# Designing a nanobody against a Campylobacter Mor family protein

The target is a Mor transcription activator family protein from Campylobacter, possibly a single domain of it.

Target sequence: ARYMKSQNLELLLELIGIENFAKLAEHCGGMSFYIPKMPSKKLSILRDIKLLKELEVSKDDIIKRLAKKYELSHRTLRRIYDRS

Starting nanobody: EVQLVESGGGLVQPGGSLTLSCAASGSLARFAAFAWYRQAPGKKRELVAGIVGQTDTVYMDSVKGRFTISRDNAKNSVYLQMNSLRAEDTAVYYCAAVKILPSGALPMYWGQGTLVTVSS

This is the structural model for those sequences.
Amino acid sequence: ARYMKSQNLELLLELIGIENFAKLAEHCGGMSFYIPKMPSKKLSILRDIKLLKELEVSKDDIIKRLAKKYELSHRTLRRIYDRS
Amino acid sequence: EVQLVESGGGLVQPGGSLTLSCAASGSLARFAAFAWYRQAPGKKRELVAGIVGQTDTVYMDSVKGRFTISRDNAKNSVYLQMNSLRAEDTAVYYCAAVKILPSGALPMYWGQGTLVTVSS
Repeated sequence: ARYMKSQNLELLLELIGIENFAKLAEHCGGMSFYIPKMPSKKLSILRDIKLLKELEVSKDDIIKRLAKKYELSHRTLRRIYDRS
Repeated sequence: EVQLVESGGGLVQPGGSLTLSCAASGSLARFAAFAWYRQAPGKKRELVAGIVGQTDTVYMDSVKGRFTISRDNAKNSVYLQMNSLRAEDTAVYYCAAVKILPSGALPMYWGQGTLVTVSS
């Protein structure tokens, strides 16, 4: 197994901060994880919904845009939206 | 902390073009989204264009095909290219950035604004 380089640890610390890094070390220290290059489809959709709502994009536009982006039906996107 | 400074506003004739710039005081990588808003006198501030991540753009209907939002990570800047300007585009334009905190909160940071006047 490959050691995580100090550059990767510095990036992680910068991204999640010292408090969260300490929690990670306490609970998961010594473990190896695979971090996929892309989050799961549903998690990406939920993140996009939150961001687009914050930008004040309308519900209908969010559903249209994300249904096209993720190649899902409007019905499926609406269901995810309503549960969010 | 976070500073956003808009520039590029000014007076332009209908049909003209302007490029607005928004310089950030730090790496753009810390932000999840950027957007341009505008506010005309007596009107509510409205979203003009946004970019989520690196490439996912959104535009209000009235500016689609005329305006383009983009980002340049090397220059820590976000741009709004405005073409085919109309009198109704006259407004103060504001740059905004959205951060995602570990808590899930989505703080939004704002520039001071740059005036665009489209006058025949």

Every structure and outcome here is a computed prediction, not a laboratory measurement.

## CDR3 and the target's acidic patch

Binder M108, in CDR3, only grazes target E54 and L55. What does M108K do to the interaction?

It is predicted to tighten it, and the variant becomes the current lead. The lysine lies against target E54, hydrogen-bonds to its backbone and forms a salt bridge with target E56. A long, positive side chain probably suits this acidic patch better than neutral methionine. Elsewhere, binder A33 and L47 gain contact with target L55 and V57 respectively, while binder V98 leaves target L51.

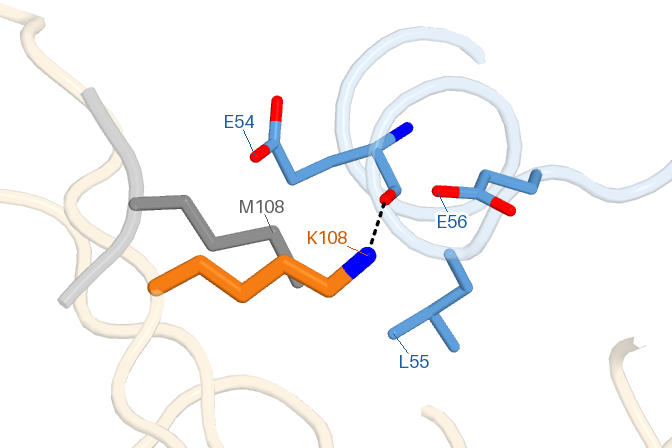
M108K beside target E54, L55 and E56, with the old side chain gray, the new one orange and target residues blue. Each close-up shows one of several predicted models, with close polar atoms joined by dashes; the description keeps to bonds found in a majority of the models.

## CDR1 and CDR2

Binder F31 and Q54 make no lasting contact with the target. Will it be bound less tightly after F31M/Q54E?

No, about equally tightly in the prediction, so the current lead stays. Neither new side chain engages the target, which may explain the indifference.

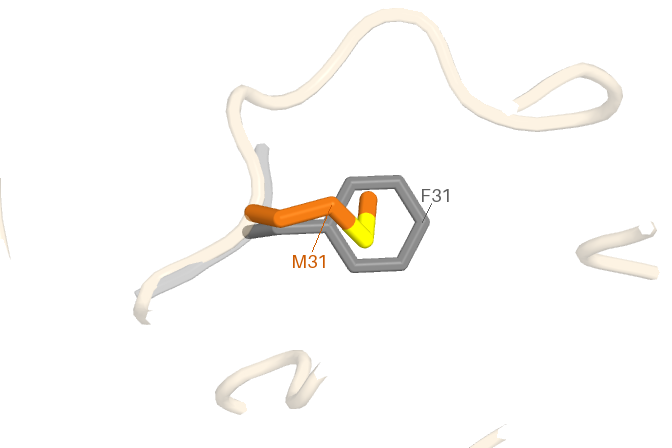
F31M, with the old binder overlaid on the new pose and no target residue near enough to draw.

Binder D56, in CDR2, forms a salt bridge with target K69 but lies near the like-charged target D48. How would you characterise the effect of D56E?

Neutral: predicted binding is essentially unaltered, and the swap is not kept. Glutamate retains the bridge and rests against K69, while binder V52 loses contact with target L52. Either acid seems able to serve the lysine.

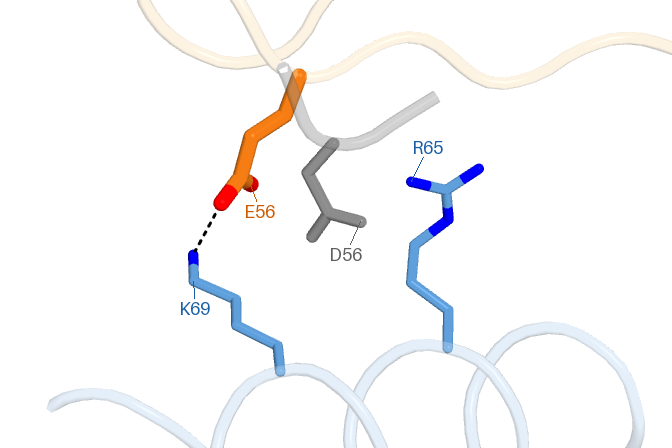
D56E with target R65 and K69.

Binder A32, in CDR1, rests on target L51. Could A32Q weaken the interaction?

Unlikely; it is expected to stay similar, and the current lead stands. Glutamine meets the same leucine, as binder L106 now does too. The site apparently has room for a longer side chain without rewarding it.

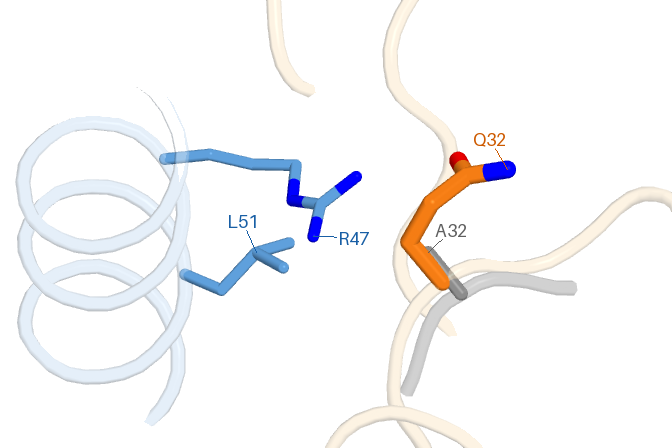
A32Q with target R47 and L51.

## Around the target's leucines

Binder G50, in CDR2, just brushes target L55, while I100, in CDR3, lies against target R47 and L51. What does G50F/I100M do to the interaction?

It loosens the modelled interaction, and both swaps are dropped. The phenylalanine reaches target L52, L55, V57 and R65, but binder V52 and L47 lose their packing, and binder T57 loses its backbone hydrogen bond to R65. The methionine keeps only R47. The ring may be displacing its neighbours, though the two effects cannot be separated.

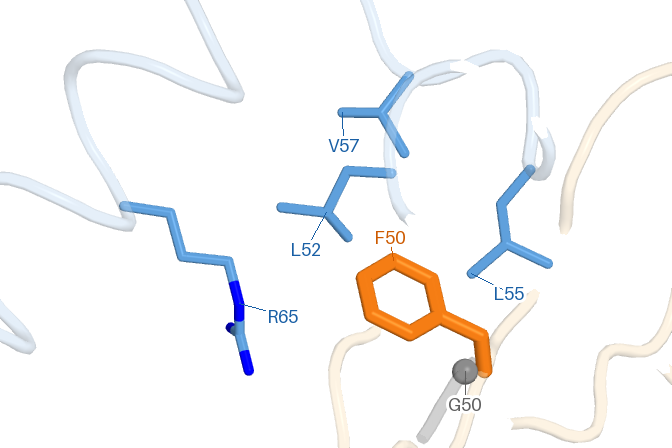
G50F among target L52, L55, V57 and R65.

Binder P102, in CDR3, sits against target I16. Will the target be held less tightly after P102N?

No, predicted binding is about the same, and proline stays. Asparagine finds no steady partner, and binder L47 slips off target V57, suggesting that neither lost contact matters much.

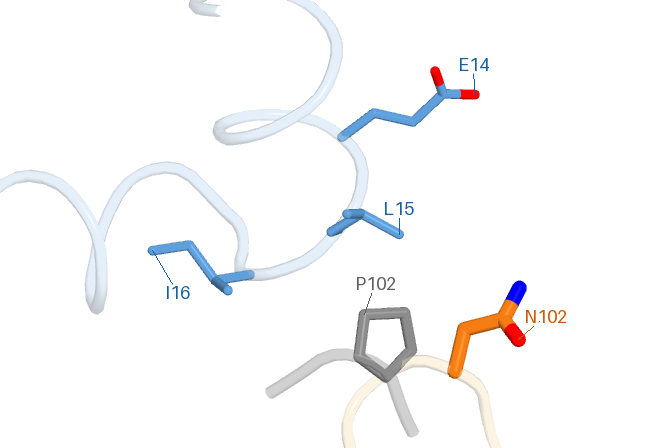
P102N near target E14, L15 and I16.

Binder G50 has no side chain and only skims target L55. How would you describe the effect of G50K?

Strongly unfavourable: predicted binding suffers greatly, so glycine is retained. No reliable bound arrangement emerges, leaving no new contacts to read. Plausibly, a long, charged side chain cannot fit or stay hydrated against the target's hydrophobic residues.

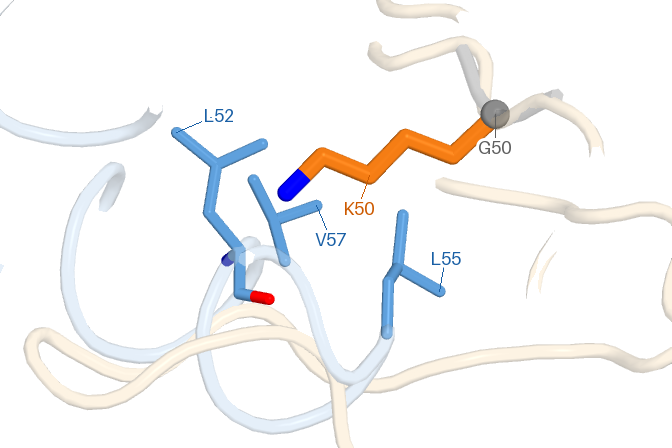
G50K, overlaid on the earlier design's pose, with target L52, L55 and V57.

In the binder's CDR1, F31 has no steady target partner and F34 scarcely reaches target L55. Could F31M/F34V weaken the interaction?

Unlikely; the pair is predicted to strengthen it, and both swaps join M108K in the current lead. M31 still has no partner, V34 remains marginal to L55, and binder L47 loses target V57, so the contacts do not explain the gain. F31M was neutral alongside Q54E, which hints at F34V, but no trial tests that swap alone.

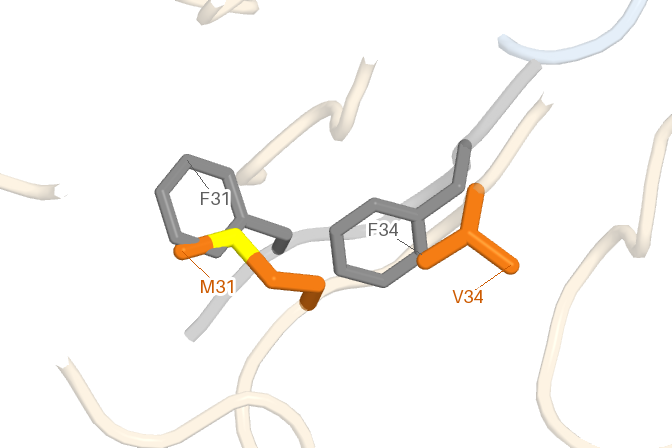
F34V and F31M, with no target residue close enough to show.

## CDR2 and CDR3 along the target's helices

Binder V58, in CDR2, leans on target R65. What does V58Q do to the interaction?

It is predicted to loosen it, and valine stays. Glutamine touches target L52 and R65 and hydrogen-bonds to the arginine. However, the backbone bond from binder T57 to R65 disappears, and binder K64 comes near that same positive charge. The new bond probably does not repay these costs.

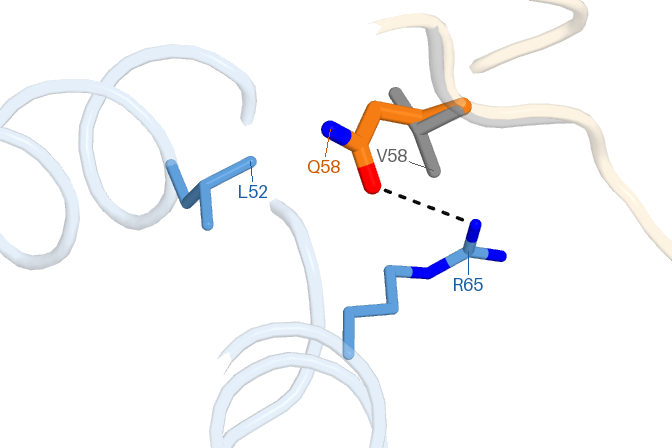
V58Q with target L52 and R65, the old binder overlaid on the new pose.

Binder L106, in CDR3, nestles against target K50 and E54. Will the target be bound less tightly after L106F?

Yes, less tightly according to the prediction, so the swap is set aside. The ring keeps K50 but trades E54 for target L51. Over in CDR2, binder D56 switches its salt bridge from target K69 to R65, and binder V52 leaves target L52. The rigid ring may shift how the whole nanobody sits.

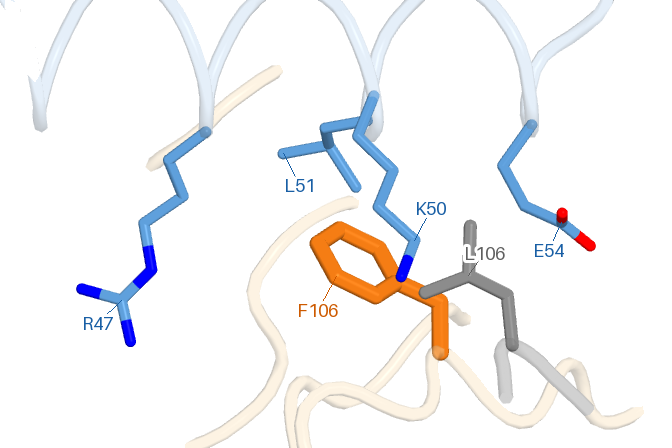
L106F with target R47, K50, L51 and E54.

Binder D56 pairs with target K69 while sitting close to the negative target D48. How would you characterise the effect of D56A?

Unfavourable: computed binding suffers, and aspartate remains. Alanine removes the like-charge pairing but also the salt bridge, and hardly reaches K69. Since glutamate is tolerated here, the attraction to K69 seems to outweigh any repulsion from D48.

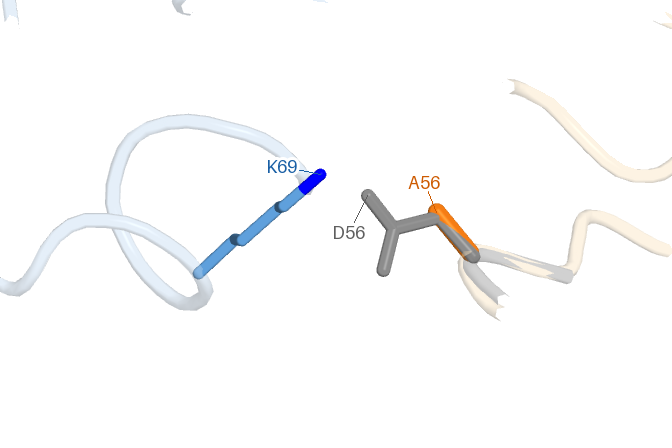
D56A with target K69, the old binder overlaid on the new pose.

Binder Y59, in CDR2, lightly touches target R65, and V98, in CDR3, sits against target E54. Could Y59H/V98T weaken the interaction?

Yes, it is expected to weaken it greatly, and neither swap is kept. Both new residues make much the same contacts as before, while binder A33 loses target L55. That hardly accounts for so large a drop. Threonine's hydroxyl may be poorly suited to a packed site, but the histidine could equally be responsible.

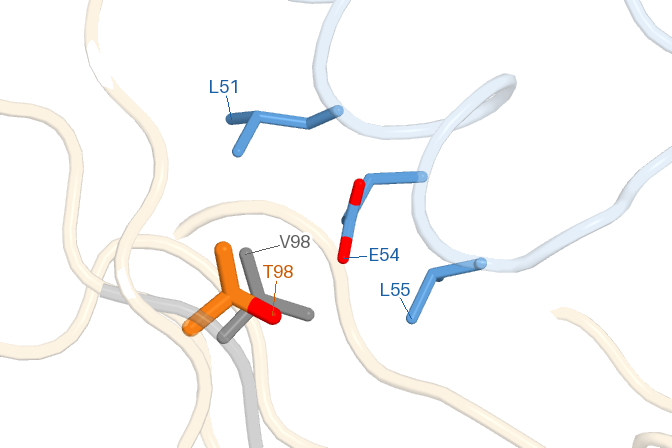
V98T with target L51, E54 and L55.

Binder L106 still lies against target K50 and E54. What does L106W do to the interaction?

It loosens it in the model, so leucine stays. Tryptophan spreads over target R47, K50 and L51 and gives up E54. Binder V98 also loses E54, binder I100 loses L51, and binder G104 loses its backbone hydrogen bond to K50. With both aromatics faring worse, this site appears to favour a smaller aliphatic side chain.

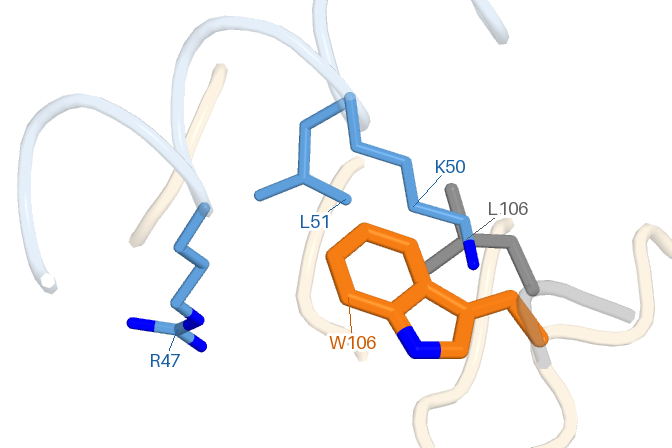
L106W with target R47, K50 and L51, the old binder overlaid on the new pose.

Binder V98 contacts target E54, and binder S103 shares a backbone-to-backbone hydrogen bond with target L15. Will the target be held less tightly after V98W/S103Y?

Yes, far less tightly by prediction, and the current lead is unchanged. The variant cannot be placed on the target with any certainty. Tryptophan may overfill the valine's space, although the tyrosine could also disturb CDR3.

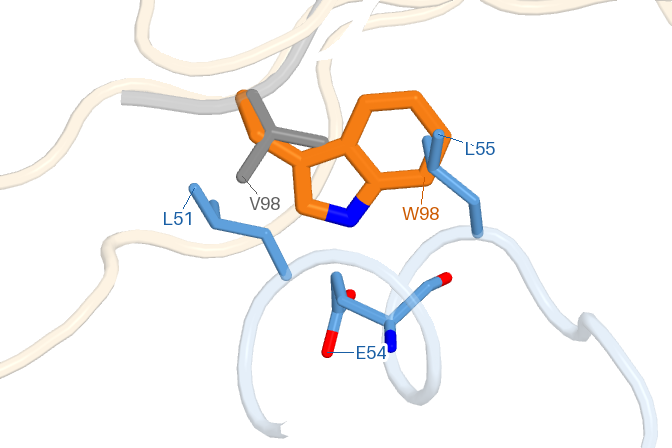
V98W, overlaid on the earlier design's pose, with target L51, E54 and L55.

## CDR1 and CDR3 near target L51 and L55

Binder A33, in CDR1, rests against target L55. How would you describe the effect of A33I?

Unfavourable: predicted binding declines, and alanine is kept. Isoleucine touches target L51, E54 and L55, binder L47 reaches L55, and binder K108 gains a salt bridge to E54. Yet binder Y37 and K108 lose their hydrogen bonds to the backbones of L55 and E54 respectively, and binder I100 leaves L51. The added bulk probably disrupts the close fit those bonds need.

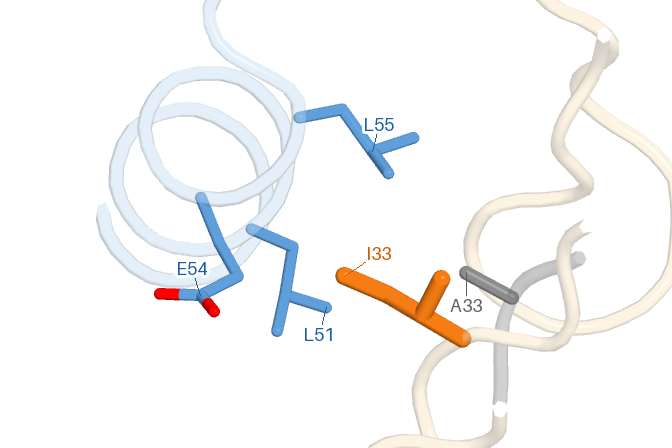
A33I with target L51, E54 and L55.

Binder P107, in CDR3, has no persistent contact with the target. Could P107K weaken the interaction?

Unlikely; it is predicted to strengthen it, and the swap enters the current lead. Lysine has no steady partner either, but binder L106 gains target L51 as binder I100 loses it. The contacts offer no clear explanation, though removing proline's backbone constraint may let the loop settle differently.

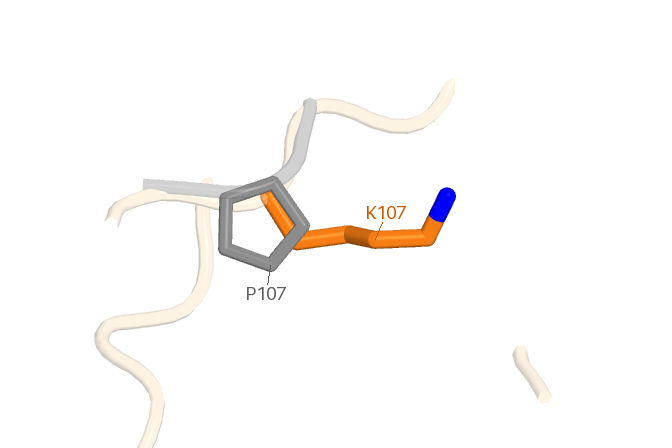
P107K, with the old binder overlaid on the new pose and no target residue near enough to draw.

## The whole interface

The best design carries F31M/F34V/P107K/M108K. Its predicted binding is far better than that of the start, and its interface is modelled with moderate confidence.

Final nanobody: EVQLVESGGGLVQPGGSLTLSCAASGSLARMAAVAWYRQAPGKKRELVAGIVGQTDTVYMDSVKGRFTISRDNAKNSVYLQMNSLRAEDTAVYYCAAVKILPSGALKKYWGQGTLVTVSS

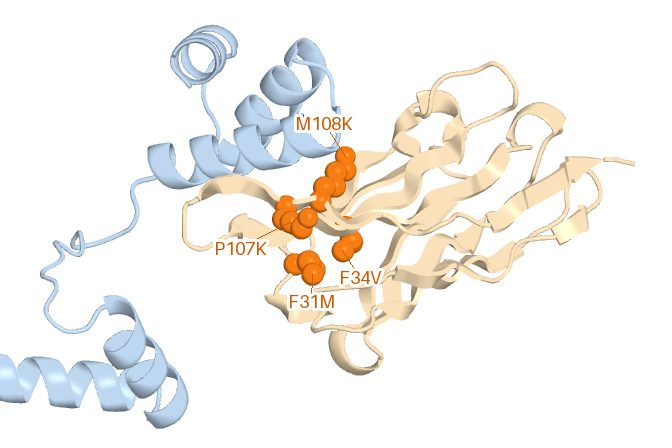
The final complex, with the target pale blue, the binder pale orange and side chains that differ from the start as orange spheres.

The predictions favour a binder that covers target L51, L52 and L55 with compact hydrophobic residues, here A32, A33 and V52, although position 32 tolerates glutamine. Aliphatic binder residues also lie along charged target side chains: V58 on R65, V98 on E54, I100 on R47, and L106 on K50 and E54.

They favour an acid at binder position 56, facing target K69, and lysine at 108, holding the backbone of target E54; its salt bridge to target E56 does not persist in the final model. Binder K107 and the M31/V34 pair appear to help indirectly.

They disfavour bulk at binder positions 33 and 50, aromatics at 106, glutamine at 58 and alanine at 56. Replacing binder V98 looks risky, though it is changed only in pairs. Above all, this target seems to reward preserving the hydrogen bonds made by binder Y37, T57, G104 and K108: variants that add contacts while losing any of these are predicted to bind less well.